Client: A helical glutamate, touched by both CDR1 and CDR3 of my nanobody, stands out at this site. The target is a YafQ family toxin from a bacterial type II toxin-antitoxin system.

Target: MRRAKYTTRFSKDLKREGKSPNNKELELRLQPIIDLLCEDQELPPQLHDHALIGEFLGWRELHVKPDLLLIYKKVGEEWLELLRLGSHSEIFG

Starting nanobody: QLQLVESGGGLVQAGGSMRLSCAASRNILLLEMGWHRQAPGKQRELVAKIFLIDIDYADSVKGRFTISRDNTKNTVYLQMNSLKVEDTAVYYCAASYISTGEKYWGQGTQVTVSS

Folding the sequences together gives this model.
């Protein structure tokens, strides 16, 4: 089982998104997804999990909601890094 | 339901040290965790809080107390050094959901500092 860790940017993203009225109970929605990732288990297909390319090579994206993206990467067998949380425009601008 | 269980309290002499632990029944990574205390006849007050990398302390404990967490054990700690009689209180672990504002409390653990 991987350990989750996060960046300063993810911390800011989570604070911003958690205060949005559109994201009630965000922690409860997000935690099961993080658990599946830490356990290296198959994700539900509706999350549309996929690898990113170009300048984001090595990162993965999934959709917590249609326009709420979790950007992450797995490092070795020990770590899950939570990198970004936000809309497509917020993250990729 | 999120459940919080404190441990580590007891009797200690002034100048001594003590470590409190708070075990959570669910993952705490995305929660604001904290310690509060309530002395007899006083209102419950914030002692320390931690959210991801952000840590904040009450002025009365800065430099003496350290909050930390181990997310793999779903546990939050309060290391209390240079204890004073004024630190005598019931210490409560608290967890907050940012998105709903809901707050969850442990049952509390007594810390008694004798002179």
């Amino acid at each position: 089982m991987r350990r989750a860790k996060y960046t300063t940017r993810f911390s800011k993203d989570l604070k911003r998104e958690g205060k949005s009225p559109n994201n009630k109970e965000l922690e409860l929605r997000l935690q099961p997804i993080i658990d599946l990732l830490c356990e290296d288990q198959e994700l539900p297909p509706q999350l549309h999990d996929h690898a990113l390319i170009g300048e984001f090579l090595g990162w993965r994206e999934l959709h917590v909601k249609p326009d709420l993206l979790l950007i992450y990467k797995k490092v070795g067998e020990e770590w899950l890094e939570l990198l970004r949380l936000g809309s497509h425009s917020e993250i990729f601008g | 339901q999120l459940q919080l269980v404190e441990s580590g309290g007891g009797l200690v002499q002034a100048g001594g040290s003590m470590r409190l632990s708070c075990a959570a029944s669910r993952n705490i990574l995305l929660l604001e965790m904290g310690w509060h205390r309530q002395a007899p006849g006083k209102q419950r007050e914030l002692v320390a809080k931690i959210f991801l990398i952000d840590i904040d302390y009450a002025d009365s404990v800065k430099g003496r107390f350290t909050i930390s967490r181990d997310n793999t054990k779903n546990t939050v700690y309060l290391q209390m050094n240079s204890l004073k009689v004024e630190d005598t209180a019931v210490y409560y672990c608290a967890a907050s959901y940012i998105s709903t504002g809901e707050k969850y409390w442990g049952q509390g653990t007594q810390v008694t500092v004798s002179s």

Consultant: That is target E27, numbering each chain sequentially rather than by an antibody scheme. All structures and outcomes here are computed predictions, and none has been measured.

Client: How does S99→I rate: better binder, worse, or equivalent?

Consultant: Worse, by prediction. In CDR3, S99 hydrogen-bonds to target E27 and the backbone of target E25 and L26. Isoleucine yields no reliable pose, perhaps because this polar niche needs a small hydroxyl-bearing residue. The starting design remains the current lead.

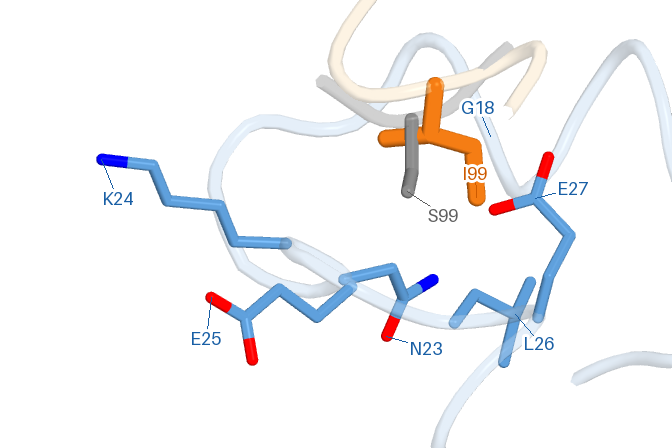
S99→I beside target G18 and N23 through E27, with the old side chain gray, the new one orange and target residues blue. Only one of the repeated predictions is pictured each time, with dashes for its possible hydrogen bonds; the discussion ignores those that don't recur across predictions.

Client: Where does I98→F belong: stronger, weaker, or no change?

Consultant: Predicted stronger, so it becomes the current lead. This CDR3 residue keeps its contact with target G18 and its backbone hydrogen bond to target E27, and now reaches target K15 and K19. The ring probably suits the flat space over glycine, between the lysines' hydrocarbon stems. Binder L30 also picks up target Q31.

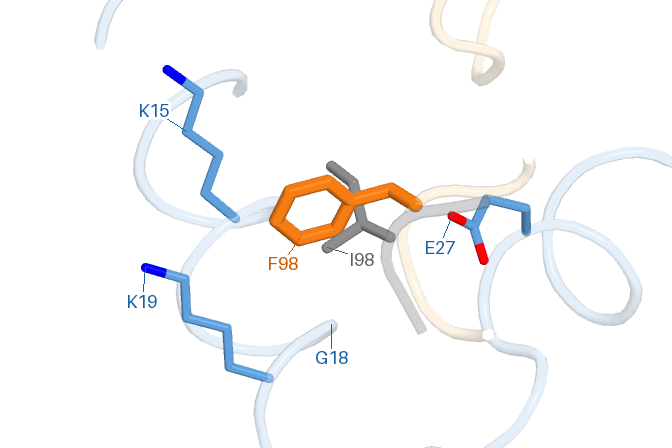
I98→F with target K15, G18, K19 and E27.

Client: Which way does affinity move with D54→K?

Consultant: Downward, in the model. D54 in CDR2 forms a salt bridge with target K15, whereas the lysine variant cannot be placed with confidence. Putting one positive charge beside another is the likely problem.

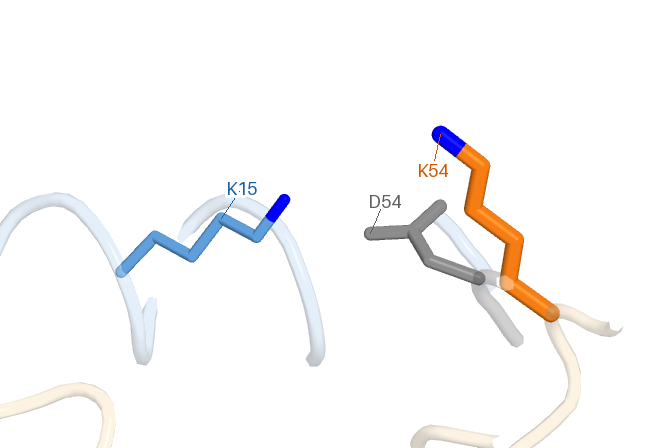
D54→K next to target K15.

Client: Is Y97→H better, worse, or equivalent?

Consultant: Predicted worse. Y97 in CDR3 rests against target E27 and L28, and histidine gives no dependable pose. Its smaller, more polar ring may cover that leucine poorly.

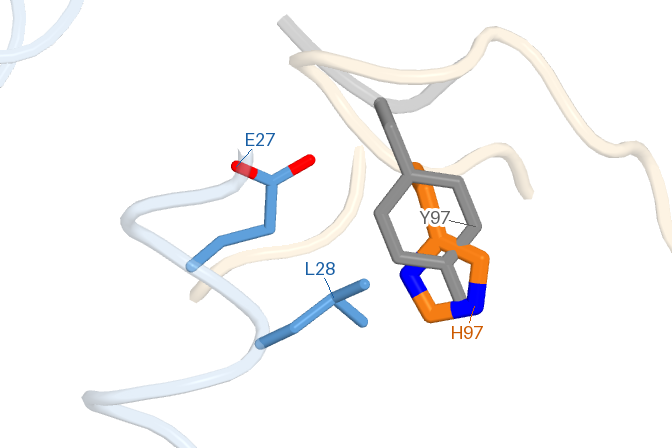
Y97→H with target E27 and L28.

Client: Would you class F51→V as stronger, weaker, or unchanged?

Consultant: Weaker, as computed. F51 in CDR2 lies against target L14 and K15. The variant's placement is uncertain, but valine is plausibly too short to reach that helix.

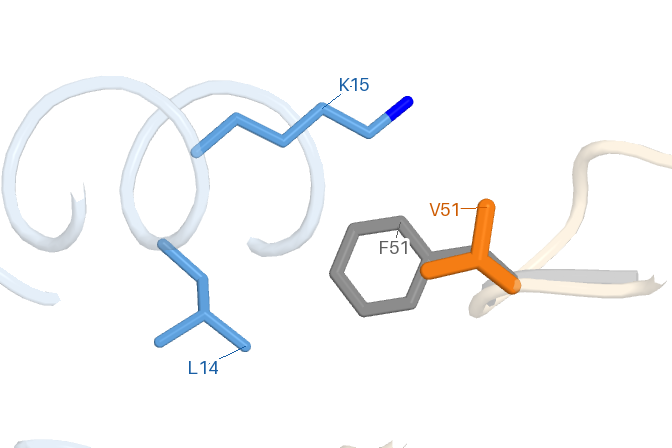
F51→V beside target L14 and K15.

Client: Where does L52→I take the affinity?

Consultant: Down, by prediction. L52 in CDR2 contacts target Y6, S11 and L14, and its backbone hydrogen-bonds to that tyrosine. No convincing pose emerges with isoleucine. The two are equal in size, so branching closer to the backbone may spoil the fit.

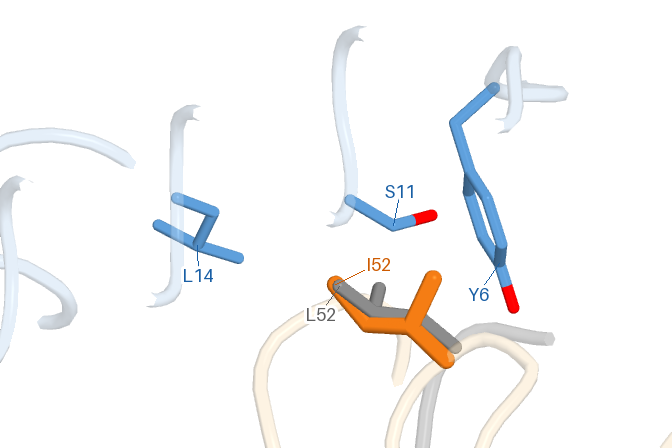
L52→I among target Y6, S11 and L14.

Client: How do you evaluate L30→H in the binder?

Consultant: As a far worse binder in the model. This CDR1 leucine nestles among target E27, L30, Q31 and I34, and the histidine variant has no trustworthy pose. Burying a polar ring against the target's leucine and isoleucine is probably costly.

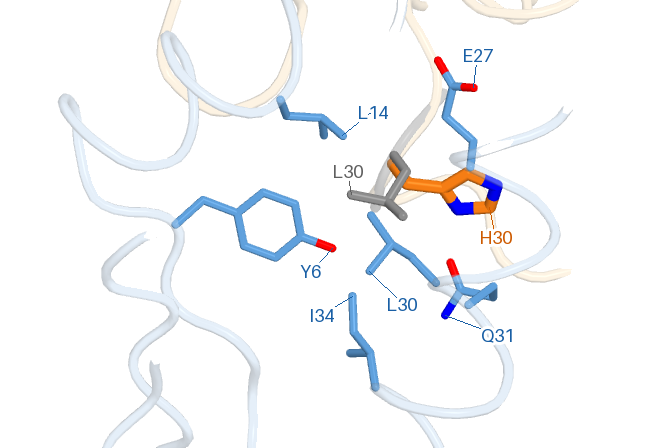
Binder L30→H with target Y6, L14, E27, L30, Q31 and I34.

Client: Which bin for F98→Y: stronger, weaker, or no change?

Consultant: No real change is predicted, and the current lead keeps F98. Tyrosine covers the same target K15, G18 and K19 and retains the backbone bond to target E27. Binder S99 adds packing against target E25 and L26, without evident benefit. The ring seems to matter more than the hydroxyl.

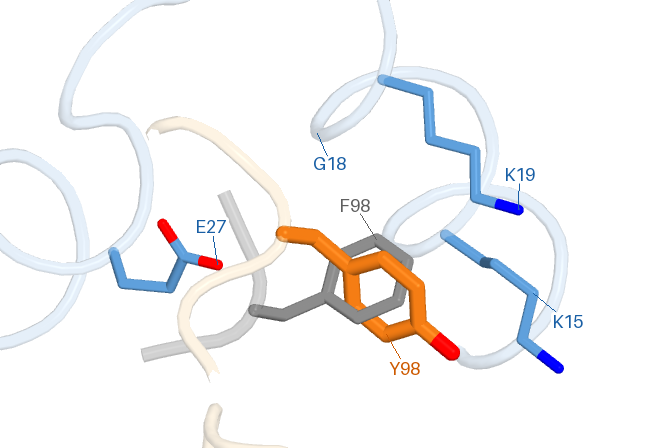
F98→Y against target K15, G18, K19 and E27.

Client: Does affinity rise, fall, or stay put with D54→W?

Consultant: It is predicted to rise, and W54 joins F98 in the current lead. The salt bridge gives way to packing against target S11, K12 and K15. Binder I53 gains target S11, while binder F51 loses target K15. A broad ring along the lysine stems apparently more than repays the lost charge pair.

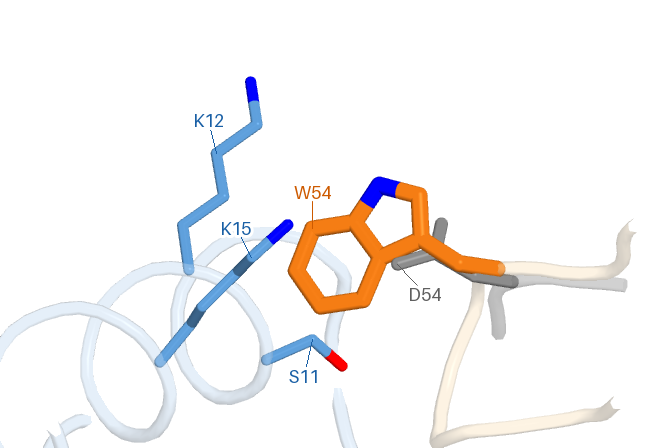
D54→W with target S11, K12 and K15.

Client: Does S99→W make a better, worse, or equivalent binder?

Consultant: A worse one, as modelled. Tryptophan touches target G18, E25 and E27, but serine's hydrogen bonds to target E27 and the E25 backbone disappear. Here, extra surface seems a poor trade for polar bonds.

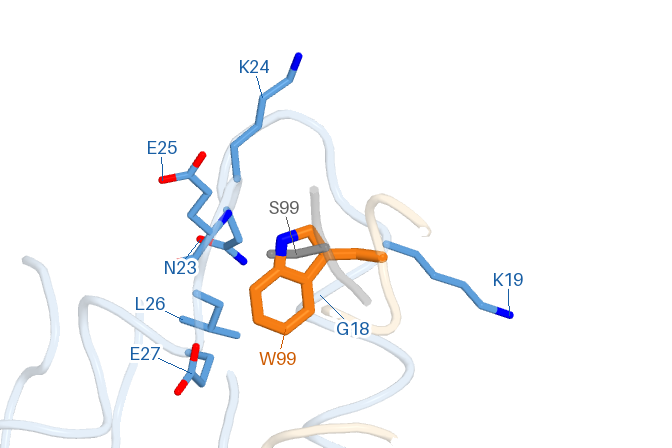
S99→W near target G18, K19 and N23 through E27.

Client: How would you sort N27→Q?

Consultant: Under no predicted change, so N27 stays. Either amide at this CDR1 position leans on target Q31, suggesting that the extra length is tolerated but adds little.

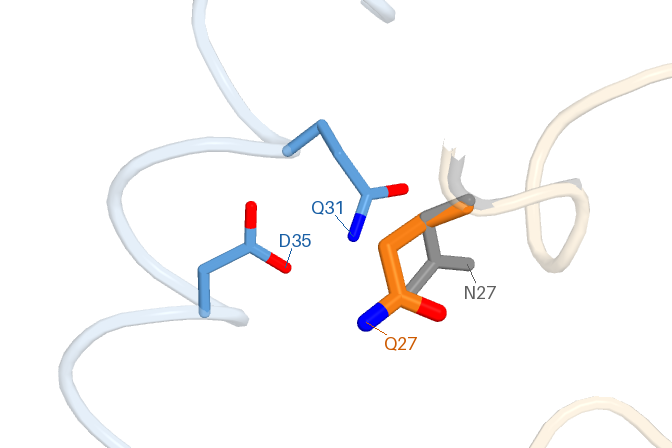
N27→Q beside target Q31 and D35.

Client: In which direction does S99→N shift affinity?

Consultant: Sharply downward, by prediction. No reliable pose replaces serine's bonded arrangement with target E25 and E27. Asparagine can form hydrogen bonds too, but its larger amide probably has the wrong geometry for this niche.

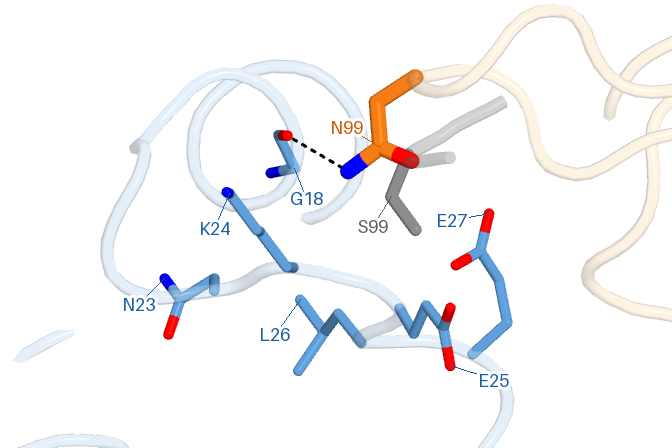
S99→N with target G18 and N23 through E27.

Client: What is the verdict on Y97→H, now in the lead carrying W54?

Consultant: Far worse, as computed. Tyrosine still meets target E27 and L28, and histidine again leaves the pose unresolved. These contacts don't explain why the penalty is larger this time.

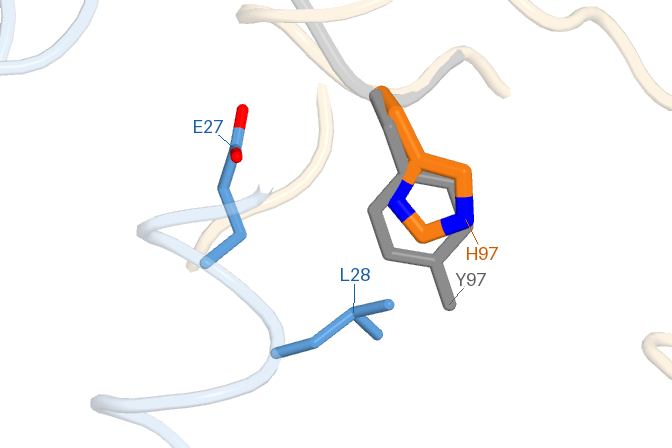
Y97→H alongside target E27 and L28.

Client: Is S99→G stronger, weaker, or no different?

Consultant: Predicted much weaker, with no credible pose. Serine bonds to target E25 and E27, whereas glycine has no hydroxyl and may loosen CDR3. Alongside the isoleucine, tryptophan and asparagine results, this suggests that neither small size, bulk nor polarity alone can replace serine.

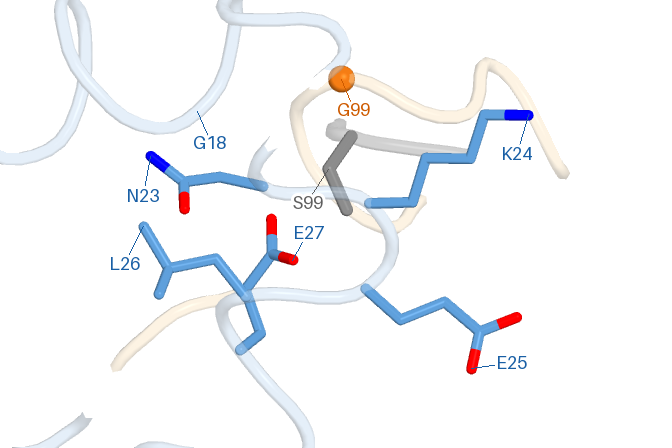
S99→G beside target G18 and N23 through E27.

Client: Which way does T100→S move affinity?

Consultant: Strongly upward in the model, and the current lead takes on S100. This CDR3 position exchanges packing against target E25 for a backbone-to-backbone hydrogen bond with target K24. Binder S99 releases the backbone of target E25 and bonds to those of target N23 and K24, while binder L31 gains contact with target E27. Removing threonine's methyl group may let the two loops settle together more closely.

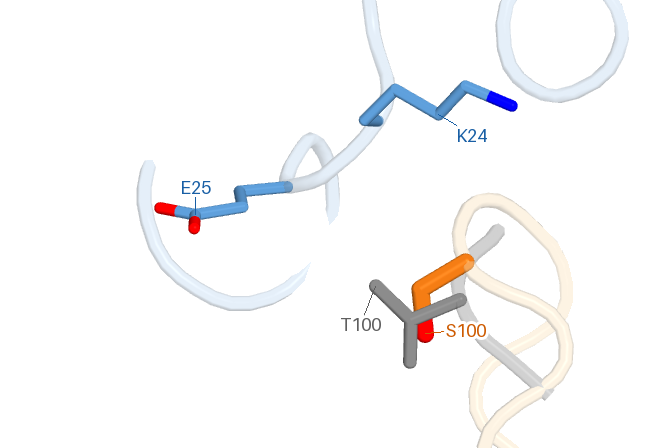
T100→S with target K24 and E25.

Client: Evaluate L31→R: better, worse, or equivalent?

Consultant: Predicted far worse. L31 in CDR1 touches target E27, while arginine finds no lasting partner, despite its opposite charge. Binder L29 loses target A4, and binder R69 loses its hydrogen bond to target Y6. Binder S99 switches from the backbone of target N23 to that of E25, and binder F51 gains target L14. The long, charged side chain seems to disturb how the whole nanobody sits.

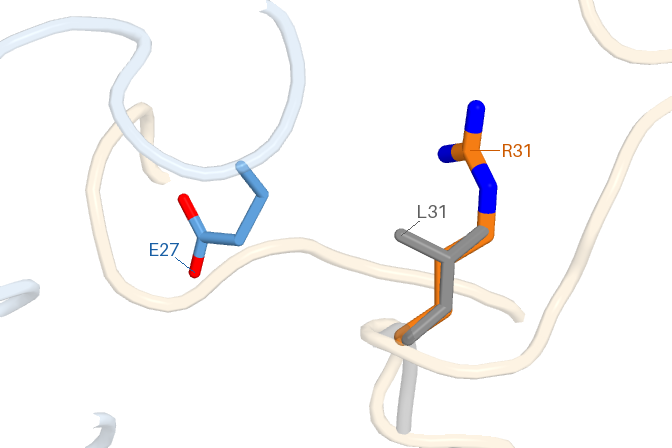
L31→R near target E27.

Client: Does I53→R count as stronger, weaker, or unchanged?

Consultant: Much weaker, by prediction. I53 in CDR2 sits against target Y6, T8 and S11, and the arginine variant cannot be placed reliably. A compact hydrophobic group likely suits this patch better than a long, charged one.

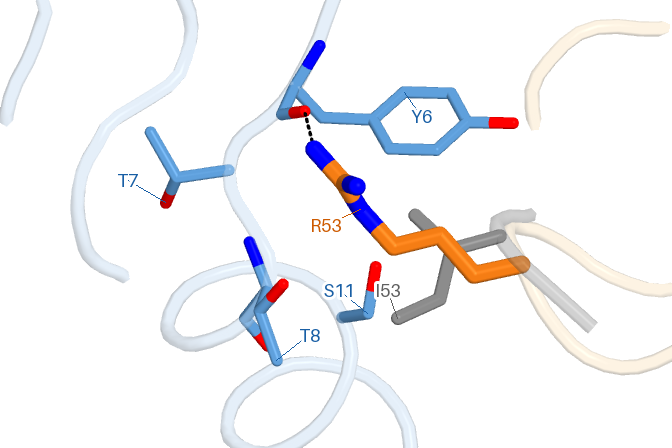
I53→R with target Y6, T7, T8 and S11.

Client: Where does affinity go with binder L30→I?

Consultant: Essentially nowhere, as modelled, so leucine stays. Both side chains contact target L14, E27, L30, Q31 and I34. Binder N27 gains a backbone hydrogen bond to target Q31 and binder F51 gains target L14, but binder S100 loses its bond to target K24. These shifts may cancel out.

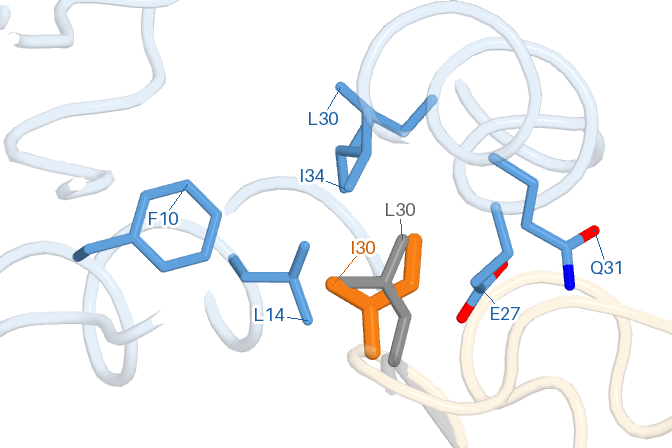
Binder L30→I among target F10, L14, E27, L30, Q31 and I34.

Client: Which design comes out best overall?

Consultant: The one carrying D54→W/I98→F/T100→S. It is predicted to bind far better than the start, with a confidently modelled interface.

Its sequence: QLQLVESGGGLVQAGGSMRLSCAASRNILLLEMGWHRQAPGKQRELVAKIFLIWIDYADSVKGRFTISRDNTKNTVYLQMNSLKVEDTAVYYCAASYFSSGEKYWGQGTQVTVSS

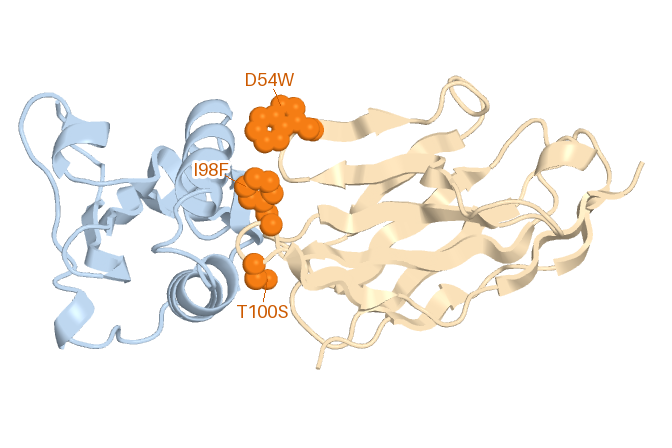
The whole final complex, with the target pale blue, the binder pale orange and the side chains of D54→W/I98→F/T100→S as orange spheres.

Client: So what does this target want from a binder?

Consultant: The predictions favor serines at binder 99 and 100, hydrogen-bonding to the target's backbone around N23 and K24, with S99 also engaging target E27. They favor aromatic rings along the target's lysine-rich helix: tryptophan at binder 54 over K12 and K15, and phenylalanine or tyrosine at binder 98 over K15, G18 and K19. The hydrophobic patch around target L14, L30 and I34 suits leucine or isoleucine at binder 30. Binder L31, F51, L52, I53 and Y97 each fare better than the replacement tried.

On the binder, the predictions argue against replacing S99, putting histidine at 30 or 97, adding positive charge at 31, 53 or 54, shrinking F51, or moving the branch point of L52.